Side-chain requirements of a minibinder against a Streptomyces signal peptidase I sequence

A site built largely from loops poses a difficult chemical problem: a binder must cover scattered nonpolar side chains while supplying partners for the polar groups it takes out of water. The target here was a Streptomyces protein annotated as signal peptidase I/basic amino acid/polyamine antiporter, APA family, possibly represented by a single domain. The binder was a helical miniprotein of 74 residues. Nothing was tested at the bench, and all structures and effects on binding were computed.

Target sequence: MSAAAAVWWIKRTYVAVNVVGNSMEPTLRPGARVIVRRGAGRLKANDLVVIAEPDPITGWPQIGRPAPRSLDESPWNIKRAVGMPGDPMPVGSSQRGPVPPGHIAVKGDSVYSSDSRQFGPCPRDQILGRVVRVLRTRAPHNSARPEA

Starting binder sequence: MEEEFEKLYEKHKKGFSEELAEEFLELIKMGISGEKPREFHYSMLELYHKNGLDMEDANIFLYEFRQIVKRNLQ

Structure prediction before any mutation:
């Protein structure tokens, strides 16, 4: 594989994004920046995942209606994959486990997070990617220079 | 659909003070209107949290609310 082909593959597989919203506080605050590997491959329990934002009224669609592939085309959230198929749903969930095949349970770190505790299992085809590296956990210092 | 939401309200308001039940009902009306769905969702979670209520009960309420909406969309 040539160096140019390897660079092209990396740019198509990995994307850096800014975190919007507060559902992963205190782990990630608004303005955090992460590197996301596109797709649901190599997903493990406790990974941070990028998922399509569920409709606040109707939730995620049934499995078989995949989310738009581009992070630019629809709203997305970052949550923690806290349950793989066969695992129990997280504590406090409206729906009891186990997590069905083709789904994961997701949970934000914030007490106010909107996640599988309200919406039930997240279909795997709603997963847009997984976080592989955290570059910073909040907005950069040069916009506001706070003491730590 | 109105009857289903009335039954949902009566089921979940048990043990609420009059003031809390009134605030709970106003949020339910917001949810039914469909005009501010994110505000409805997060305000309901906050209502339960700030009043020391069991958050699992909030999640059950939201699930049941969603089921009523889904039935009336089909």

The binder's third helix lay against target Pro56, Ile57, Val111, Tyr112 and Ser114, and its fourth ran from target Gly92 past Gln118 to Thr58. Each variant was made from, and compared with, the best design so far, termed the incumbent. Substituted residues always belong to the binder, and the partners they touch to the target.

1. The first variant changed tyrosine 42 to arginine, tyrosine 63 to histidine and asparagine 72 to glutamine. Tyr42 had rested on target Ser114 and Tyr63 on Ser94 and Gln95, while Asn72 had no steady partner. The combination was predicted to improve binding, and it became the incumbent. Arg42 hydrogen-bonded to target Asn22 and lay against Tyr112, His63 kept the tyrosine's partners, and Gln72 stayed free. Arginine's long, polar side chain may have suited this spot, although its contribution was not isolated.

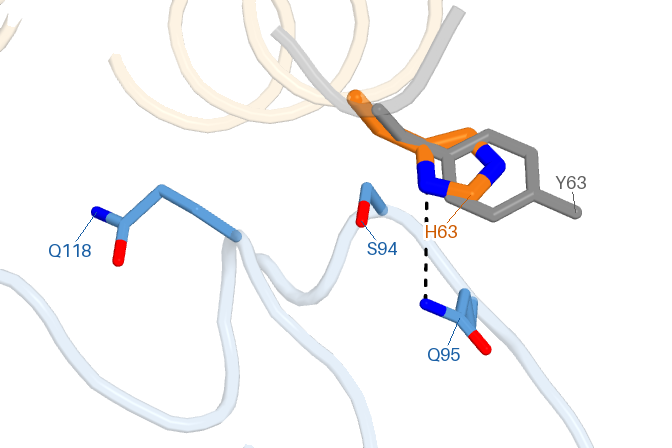
Tyrosine 63 to histidine beside target Ser94, Gln95 and Gln118, with the old side chain gray, the new one orange and target residues blue. Each close-up shows one of several predicted models, with close polar atoms joined by dashes; the text goes by what most predictions agree on, which may be fewer bonds.

2. Arginine 42 to lysine was combined with asparagine 59 to glutamate and valine 69 to asparagine. Arg42 had touched target Asn22 and Tyr112, and Val69 had touched Ile57; Asn59 had lain against Arg117 and hydrogen-bonded to Gln118 and the Gly92 backbone. With these in place, predicted binding was far weaker than for the incumbent. No reliable pose emerged. Glutamate cannot donate hydrogen bonds as an amide does, which offered one possible explanation.

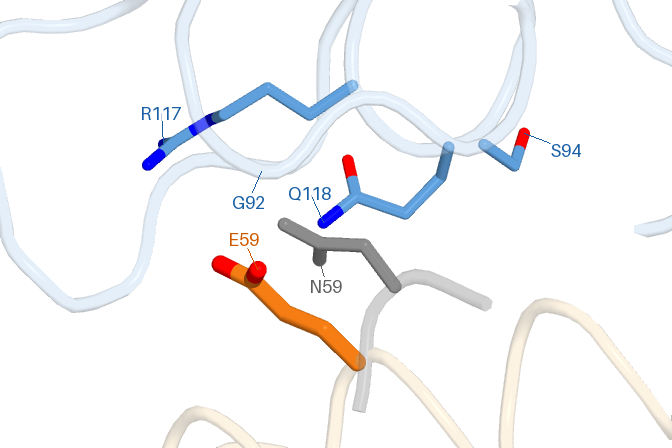
Asparagine 59 to glutamate, with target Gly92, Ser94, Arg117 and Gln118.

3. The next substitutions were arginine 38 to glutamine and methionine 55 to leucine. Arg38 had formed a salt bridge with target Glu53, whereas Met55 had only grazed Val111. The pair was predicted to render the binder much less potent. The complex could not be modelled with confidence, but losing the charge opposite Glu53 seemed the likelier cause.

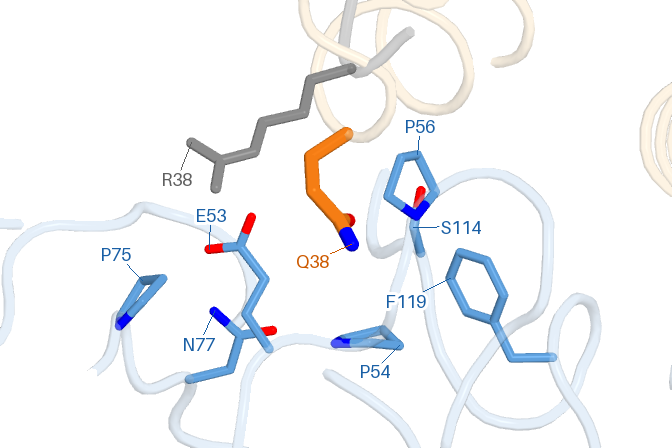
Arginine 38 to glutamine, with target Glu53, Pro56 and neighbouring residues.

4. Lysine 50 to glutamate accompanied arginine 66 to glycine. Lys50 had lacked a steady contact; Arg66 had lain against target Ile57 and Phe119 and hydrogen-bonded to the backbones of Ile57 and Gln118. The model predicted greatly improved binding, and this variant became the incumbent. Neither new residue made much contact, but binder Pro37 and Phe40 now reached Ile57, and Arg38 reached Pro56. Removing a bulky side chain may have let this nonpolar target loop settle against the third helix.

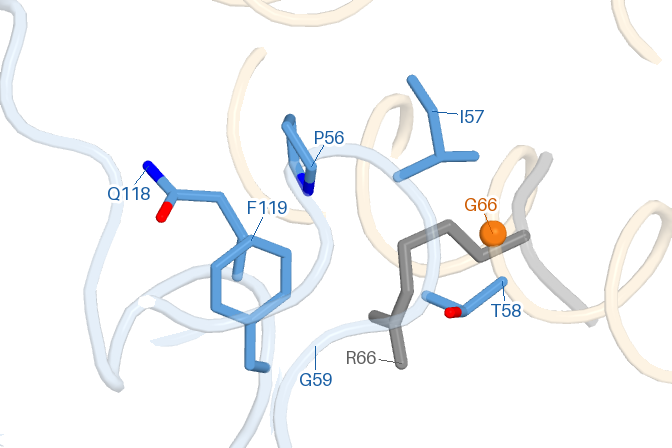
Arginine 66 to glycine, with target Pro56, Ile57, Thr58, Gln118 and Phe119.

5. This variant changed arginine 42 to glutamine, glutamate 56 to glycine and phenylalanine 65 to lysine. Arg42 had engaged target Asn22 and Tyr112, Glu56 had touched Gly92 and paired with Arg96, and Phe65 had covered Ile57. If these changes were made, binding would be expected to be severely compromised. All three replacements made only marginal contact. Glutamine's shorter reach, glycine's flexibility and a charge beside Ile57 could each have contributed.

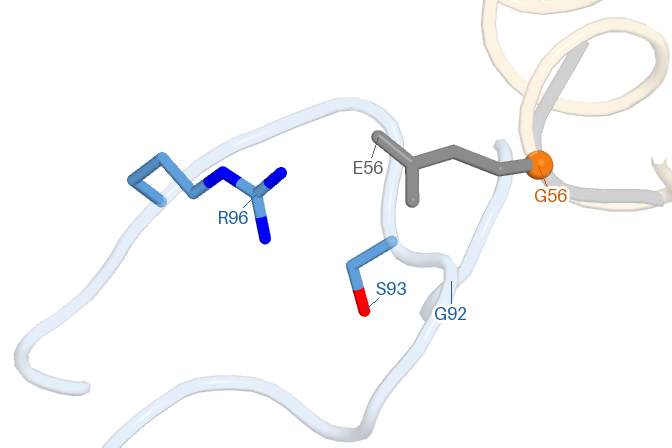
Glutamate 56 to glycine, with target Gly92, Ser93 and Arg96.

6. Arginine 42 to lysine was paired with lysine 70 to glutamate. Arg42 had spanned target Asn22 and Tyr112, and in the incumbent Lys70 hydrogen-bonded to the Thr58 backbone. Were the binder to take on both, the expected result would be a large loss of binding. Lys42 only brushed Asn22, and Glu70 scarcely reached Thr58. Positive charge alone may not have replaced arginine's flat guanidinium group, and a carboxylate near target Asp55 may also have been unfavorable.

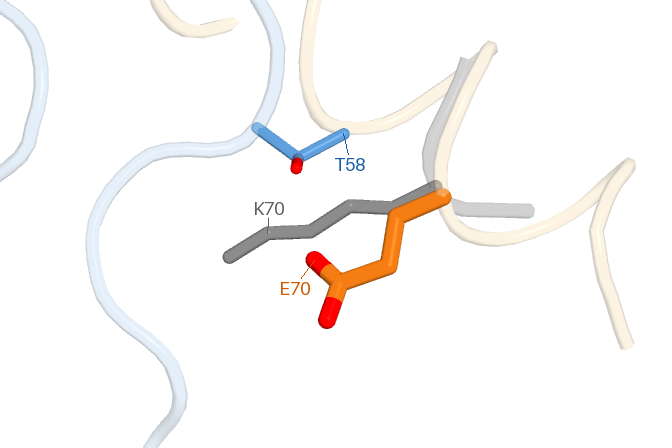
Lysine 70 to glutamate, with target Thr58.

7. Lysine 36 to asparagine was introduced with glycine 66 to arginine. Lys36, in a binder loop, had no steady partner, and Gly66 had lightly touched target Ile57 and Thr58. The pair was predicted to impair binding substantially. Asn36 stayed free and Arg66 recovered its backbone hydrogen bonds, but binder Pro37 and Phe40 lost Ile57, and His41 lay less closely against Ser114. This mirrored variant 4, suggesting that arginine here cost more in packing than its hydrogen bonds repaid.

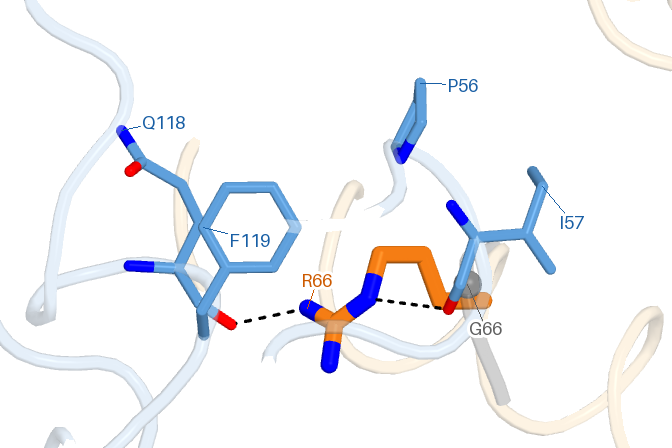
Glycine 66 to arginine, with target Pro56, Ile57, Gln118 and Phe119.

8. Asparagine 59 to proline came with phenylalanine 65 to leucine. Asn59 had linked target Gly92 and Gln118, and Phe65 had rested on Ile57. With both in place, computed binding was much weaker than for the incumbent. No dependable pose was obtained. Proline would forfeit the amide's hydrogen bonds and could distort the fourth helix, though the smaller Leu65 may have shared responsibility.

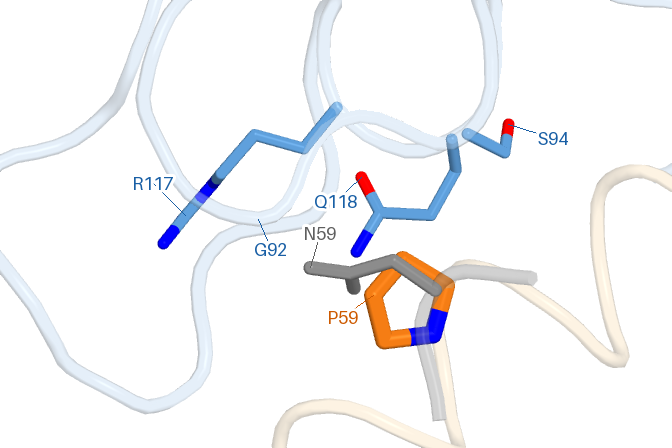
Asparagine 59 to proline, with target Gly92, Ser94, Arg117 and Gln118.

9. The substitutions were arginine 38 to leucine, histidine 63 to serine and lysine 70 to serine. Arg38 had touched target Glu53 and Pro56, Lys70 had bonded to Thr58, and His63 had covered Ser94 and Gln95 while bonding to the Gln118 backbone. Together they were expected to make the binder far less potent. Leu38 retained Pro56 and Ser63 retained the backbone bond, but the salt bridge and histidine's packing disappeared, and Ser70 hardly met Thr58. As in variant 3, leaving Glu53 unpaired was a plausible cost.

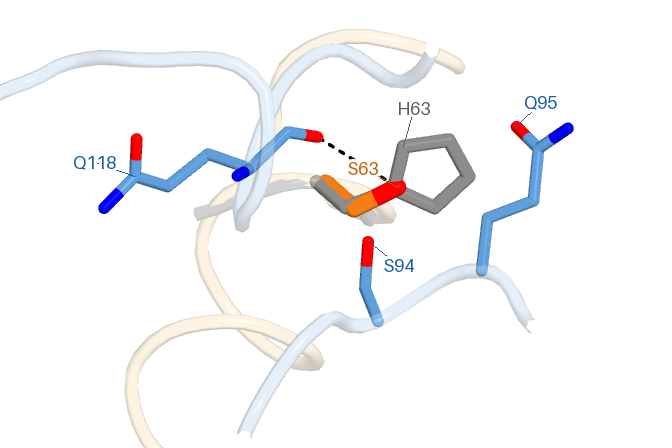
Histidine 63 to serine, with target Ser94, Gln95 and Gln118.

10. Glutamate 56 to lysine was joined by lysine 70 to tyrosine. The old residues had formed a salt bridge with target Arg96 and a hydrogen bond to the Thr58 backbone, respectively. The model predicted essentially unaltered binding, and the incumbent was retained. Lys56 still lay against Gly92, while Tyr70 merely skimmed Thr58. Both polar interactions therefore appeared dispensable, so their loss was unlikely to explain variants 5, 6 and 9.

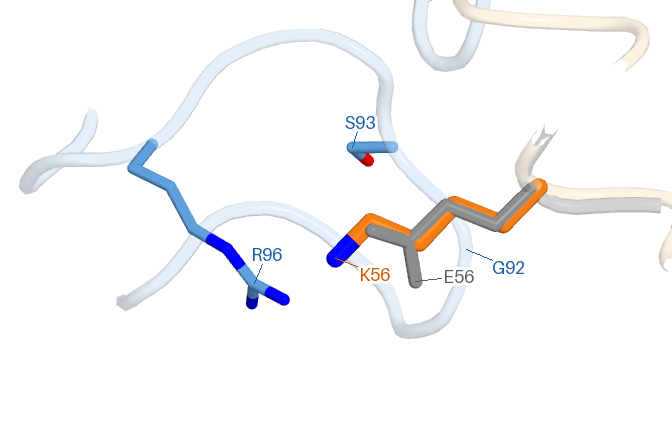
Glutamate 56 to lysine, with target Gly92, Ser93 and Arg96.

11. This variant changed histidine 41 to leucine and histidine 49 to tyrosine. His41 had hydrogen-bonded to target Ser114 and touched Gln118 and Phe119; His49 had covered Val111 and bonded to Tyr112. If both were made, binding would be expected to suffer greatly. Leu41 touched only Pro56 and Ser114, Tyr49 kept its packing without the hydrogen bond, and binder His63 lost its bond to Gln118. Position 41 seemed to need a ring that could both pack and hydrogen-bond.

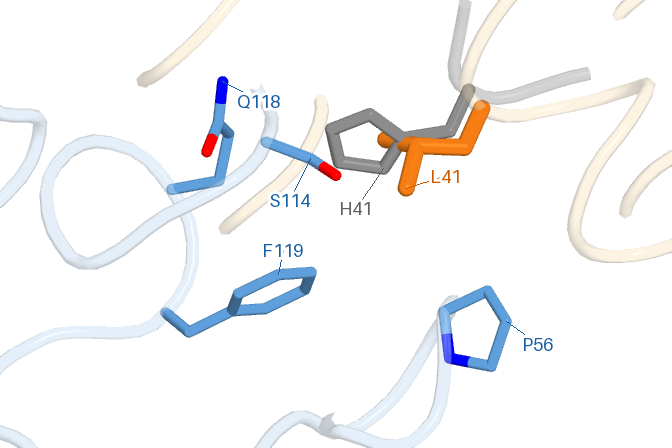
Histidine 41 to leucine, with target Pro56, Ser114, Gln118 and Phe119.

12. Histidine 63 to serine was tried alongside valine 69 to asparagine. His63 had engaged target Ser94, Gln95 and Gln118, and Val69 had touched Ile57 and Thr58. Were the binder to adopt them, the predicted result would be a loss of binding. Ser63 made only glancing contacts, and Asn69 kept Ile57 alone. Serine was perhaps too short to cover the loop, and asparagine too polar for its neighbour.

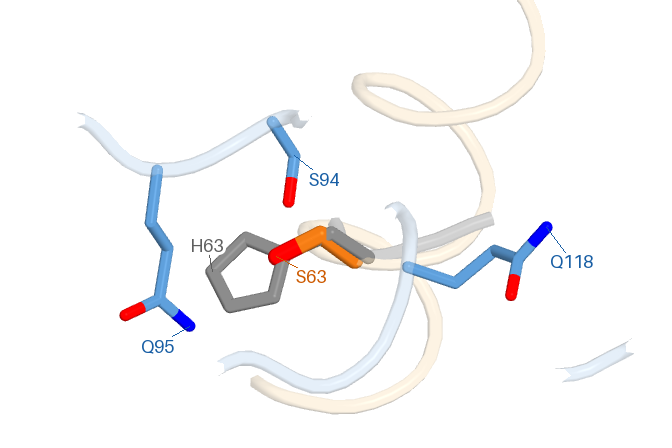
Histidine 63 to serine, shown beside target Ser94, Gln95 and Gln118.

13. The next variant changed leucine 45 to valine, glutamate 46 to glutamine and leucine 62 to phenylalanine. The first two had rested on target Tyr112, and Leu62 on Gln118. The set was predicted to impair binding. Val45 added Val111 and Phe62 kept Gln118, but Gln46 drew away from Tyr112, binder His49 lost it, and His41 exchanged Phe119 for a bond to the Tyr112 backbone. Looser enclosure of the tyrosine ring may have been responsible.

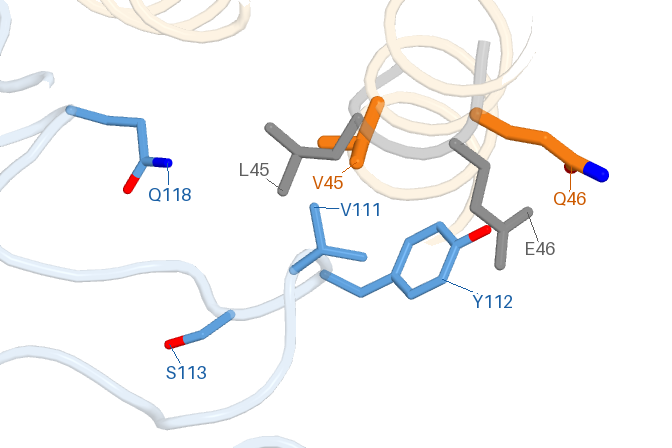
Leucine 45 to valine and glutamate 46 to glutamine, with target Val111, Tyr112, Ser113 and Gln118.

14. Glutamate 56 to serine accompanied phenylalanine 65 to tryptophan. Glu56 had touched target Gly92 and Arg96, and Phe65 had touched Ile57. With these in place, modelled binding was about the same, and the incumbent stayed. Ser56 kept Gly92, Trp65 only grazed Ile57, and binder Met55 gained Val111 while His49 lost its bond to Tyr112. The Arg96 salt bridge again looked unnecessary, and a larger aromatic at position 65 seemed tolerable.

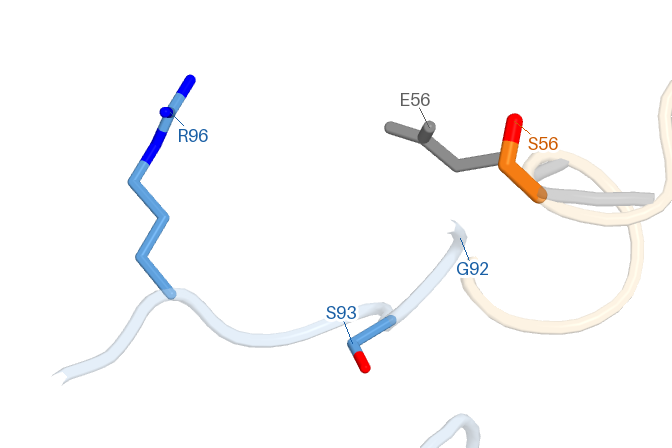
Glutamate 56 to serine, with target Gly92, Ser93 and Arg96.

15. Proline 37 to leucine was combined with asparagine 59 to histidine. Pro37 had sat against target Pro56 and Ile57, and Asn59 had bonded to Gly92 and Gln118. The pair was predicted to leave the binder far less potent. No trustworthy pose resulted. Histidine may have failed to reproduce the compact amide's geometry, but its effect could not be separated from that of Leu37.

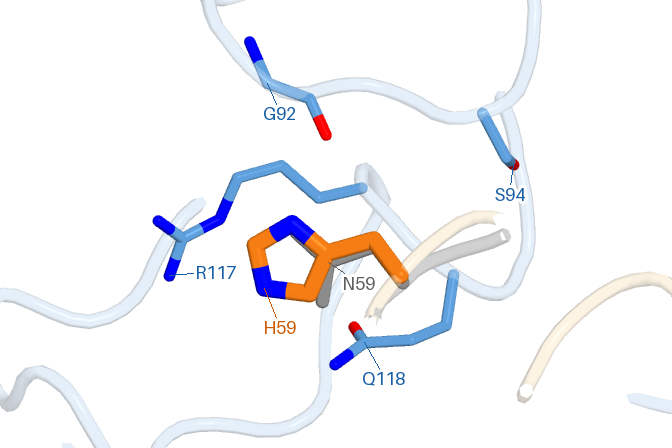
Asparagine 59 to histidine, with target Gly92, Ser94, Arg117 and Gln118.

16. Proline 37 to leucine was next paired with glutamate 46 to serine. These residues had touched the target's Pro56–Ile57 loop and Tyr112, respectively. The model predicted severely impaired binding. Both replacements kept their partners, yet binder Phe40 lost Ile57 and His49 lost Tyr112. Proline's rigidity near the start of the third helix may have positioned its neighbours, although Ser46 could also have been at fault.

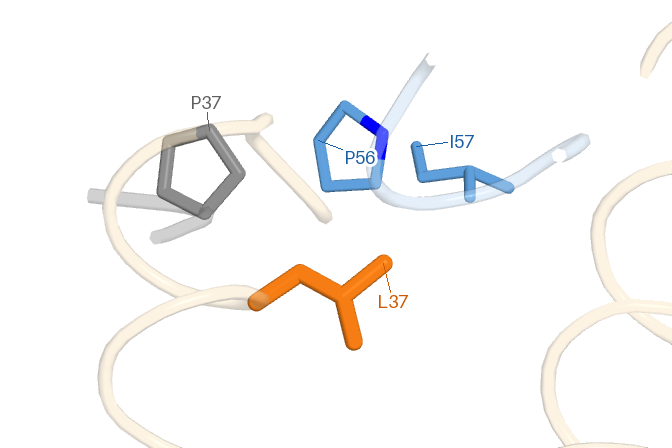
Proline 37 to leucine, with target Pro56 and Ile57.

17. This variant changed alanine 21 to glutamine, in the second helix, and leucine 73 to arginine, near the end of the fourth. Neither old residue had a steady target contact. If both were made, binding would be expected to improve, and the variant became the incumbent. Gln21 remained free, while Arg73 formed a salt bridge with target Asp55. Binder Glu50 replaced His49 as Tyr112's hydrogen-bond partner, and Lys70 lost its bond to Thr58. The new charge pair was the likeliest source of the gain.

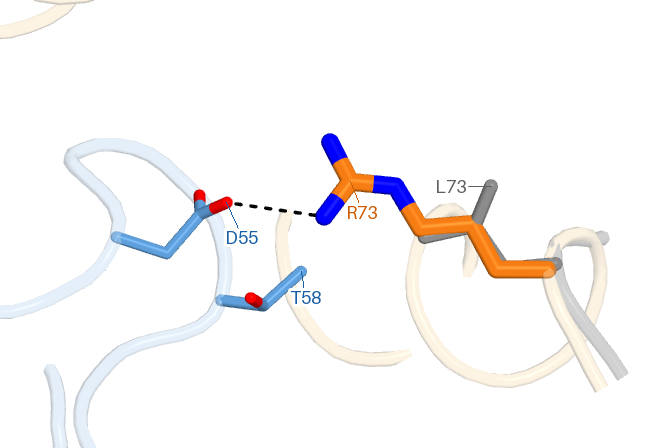
Leucine 73 to arginine, with target Asp55 and Thr58.

18. Asparagine 59 to glutamate came with leucine 62 to lysine and valine 69 to leucine. Asn59 had bridged target Gly92 and Gln118, Leu62 had touched Gln118, and Val69 had touched Ile57 and Thr58. Were the binder to take on all three, a large loss of binding would be expected. The pose shifted: Glu59 hardly met Gln118, Lys62 moved to Ile57, Leu69 kept only Thr58, and binder His41 left Ser114. The residues around Gln118 may have been holding the binder in register.

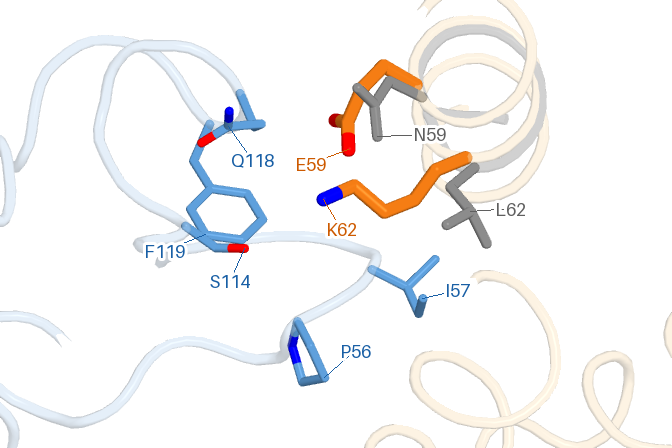
Asparagine 59 to glutamate and leucine 62 to lysine, with the old binder laid onto the new pose beside target Pro56, Ile57, Ser114, Gln118 and Phe119.

The best design overall was variant 17, which also carried the substitutions of variants 1 and 4. Its interface was modelled with confidence, and its predicted binding was far better than that of the starting design.

Final binder sequence: MEEEFEKLYEKHKKGFSEELQEEFLELIKMGISGEKPREFHRSMLELYHENGLDMEDANIFLHEFGQIVKRQRQ

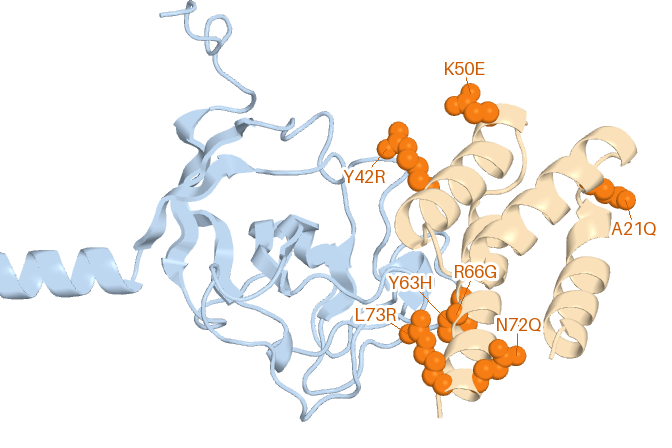
The final complex, with the target pale blue, the binder pale orange and side chains that differ from the start as orange spheres.

Because substitutions always came in groups, the preferences of single positions remained inferences. At the centre, the predictions favored compact hydrogen-bonding side chains: binder His41 against target Ser114, Asn59 between Gly92 and Gln118, and His63 over Ser94 and Gln95. They favored nonpolar cover for target Ile57 from binder Pro37, Phe40, Phe65 and Val69, with glycine at position 66 leaving room. Target Tyr112 was best enclosed by binder Arg42, Leu45, Glu46 and His49, with Glu50 as a polar partner, and target Glu53 and Asp55 were best met by binder Arg38 and Arg73.

Binder position 56 tolerated lysine or serine, position 65 tryptophan and position 70 tyrosine. The predictions argued against restoring arginine at position 66, shortening His63, or replacing Pro37, Arg38, His41, Arg42 or Asn59 with any of the alternatives tried.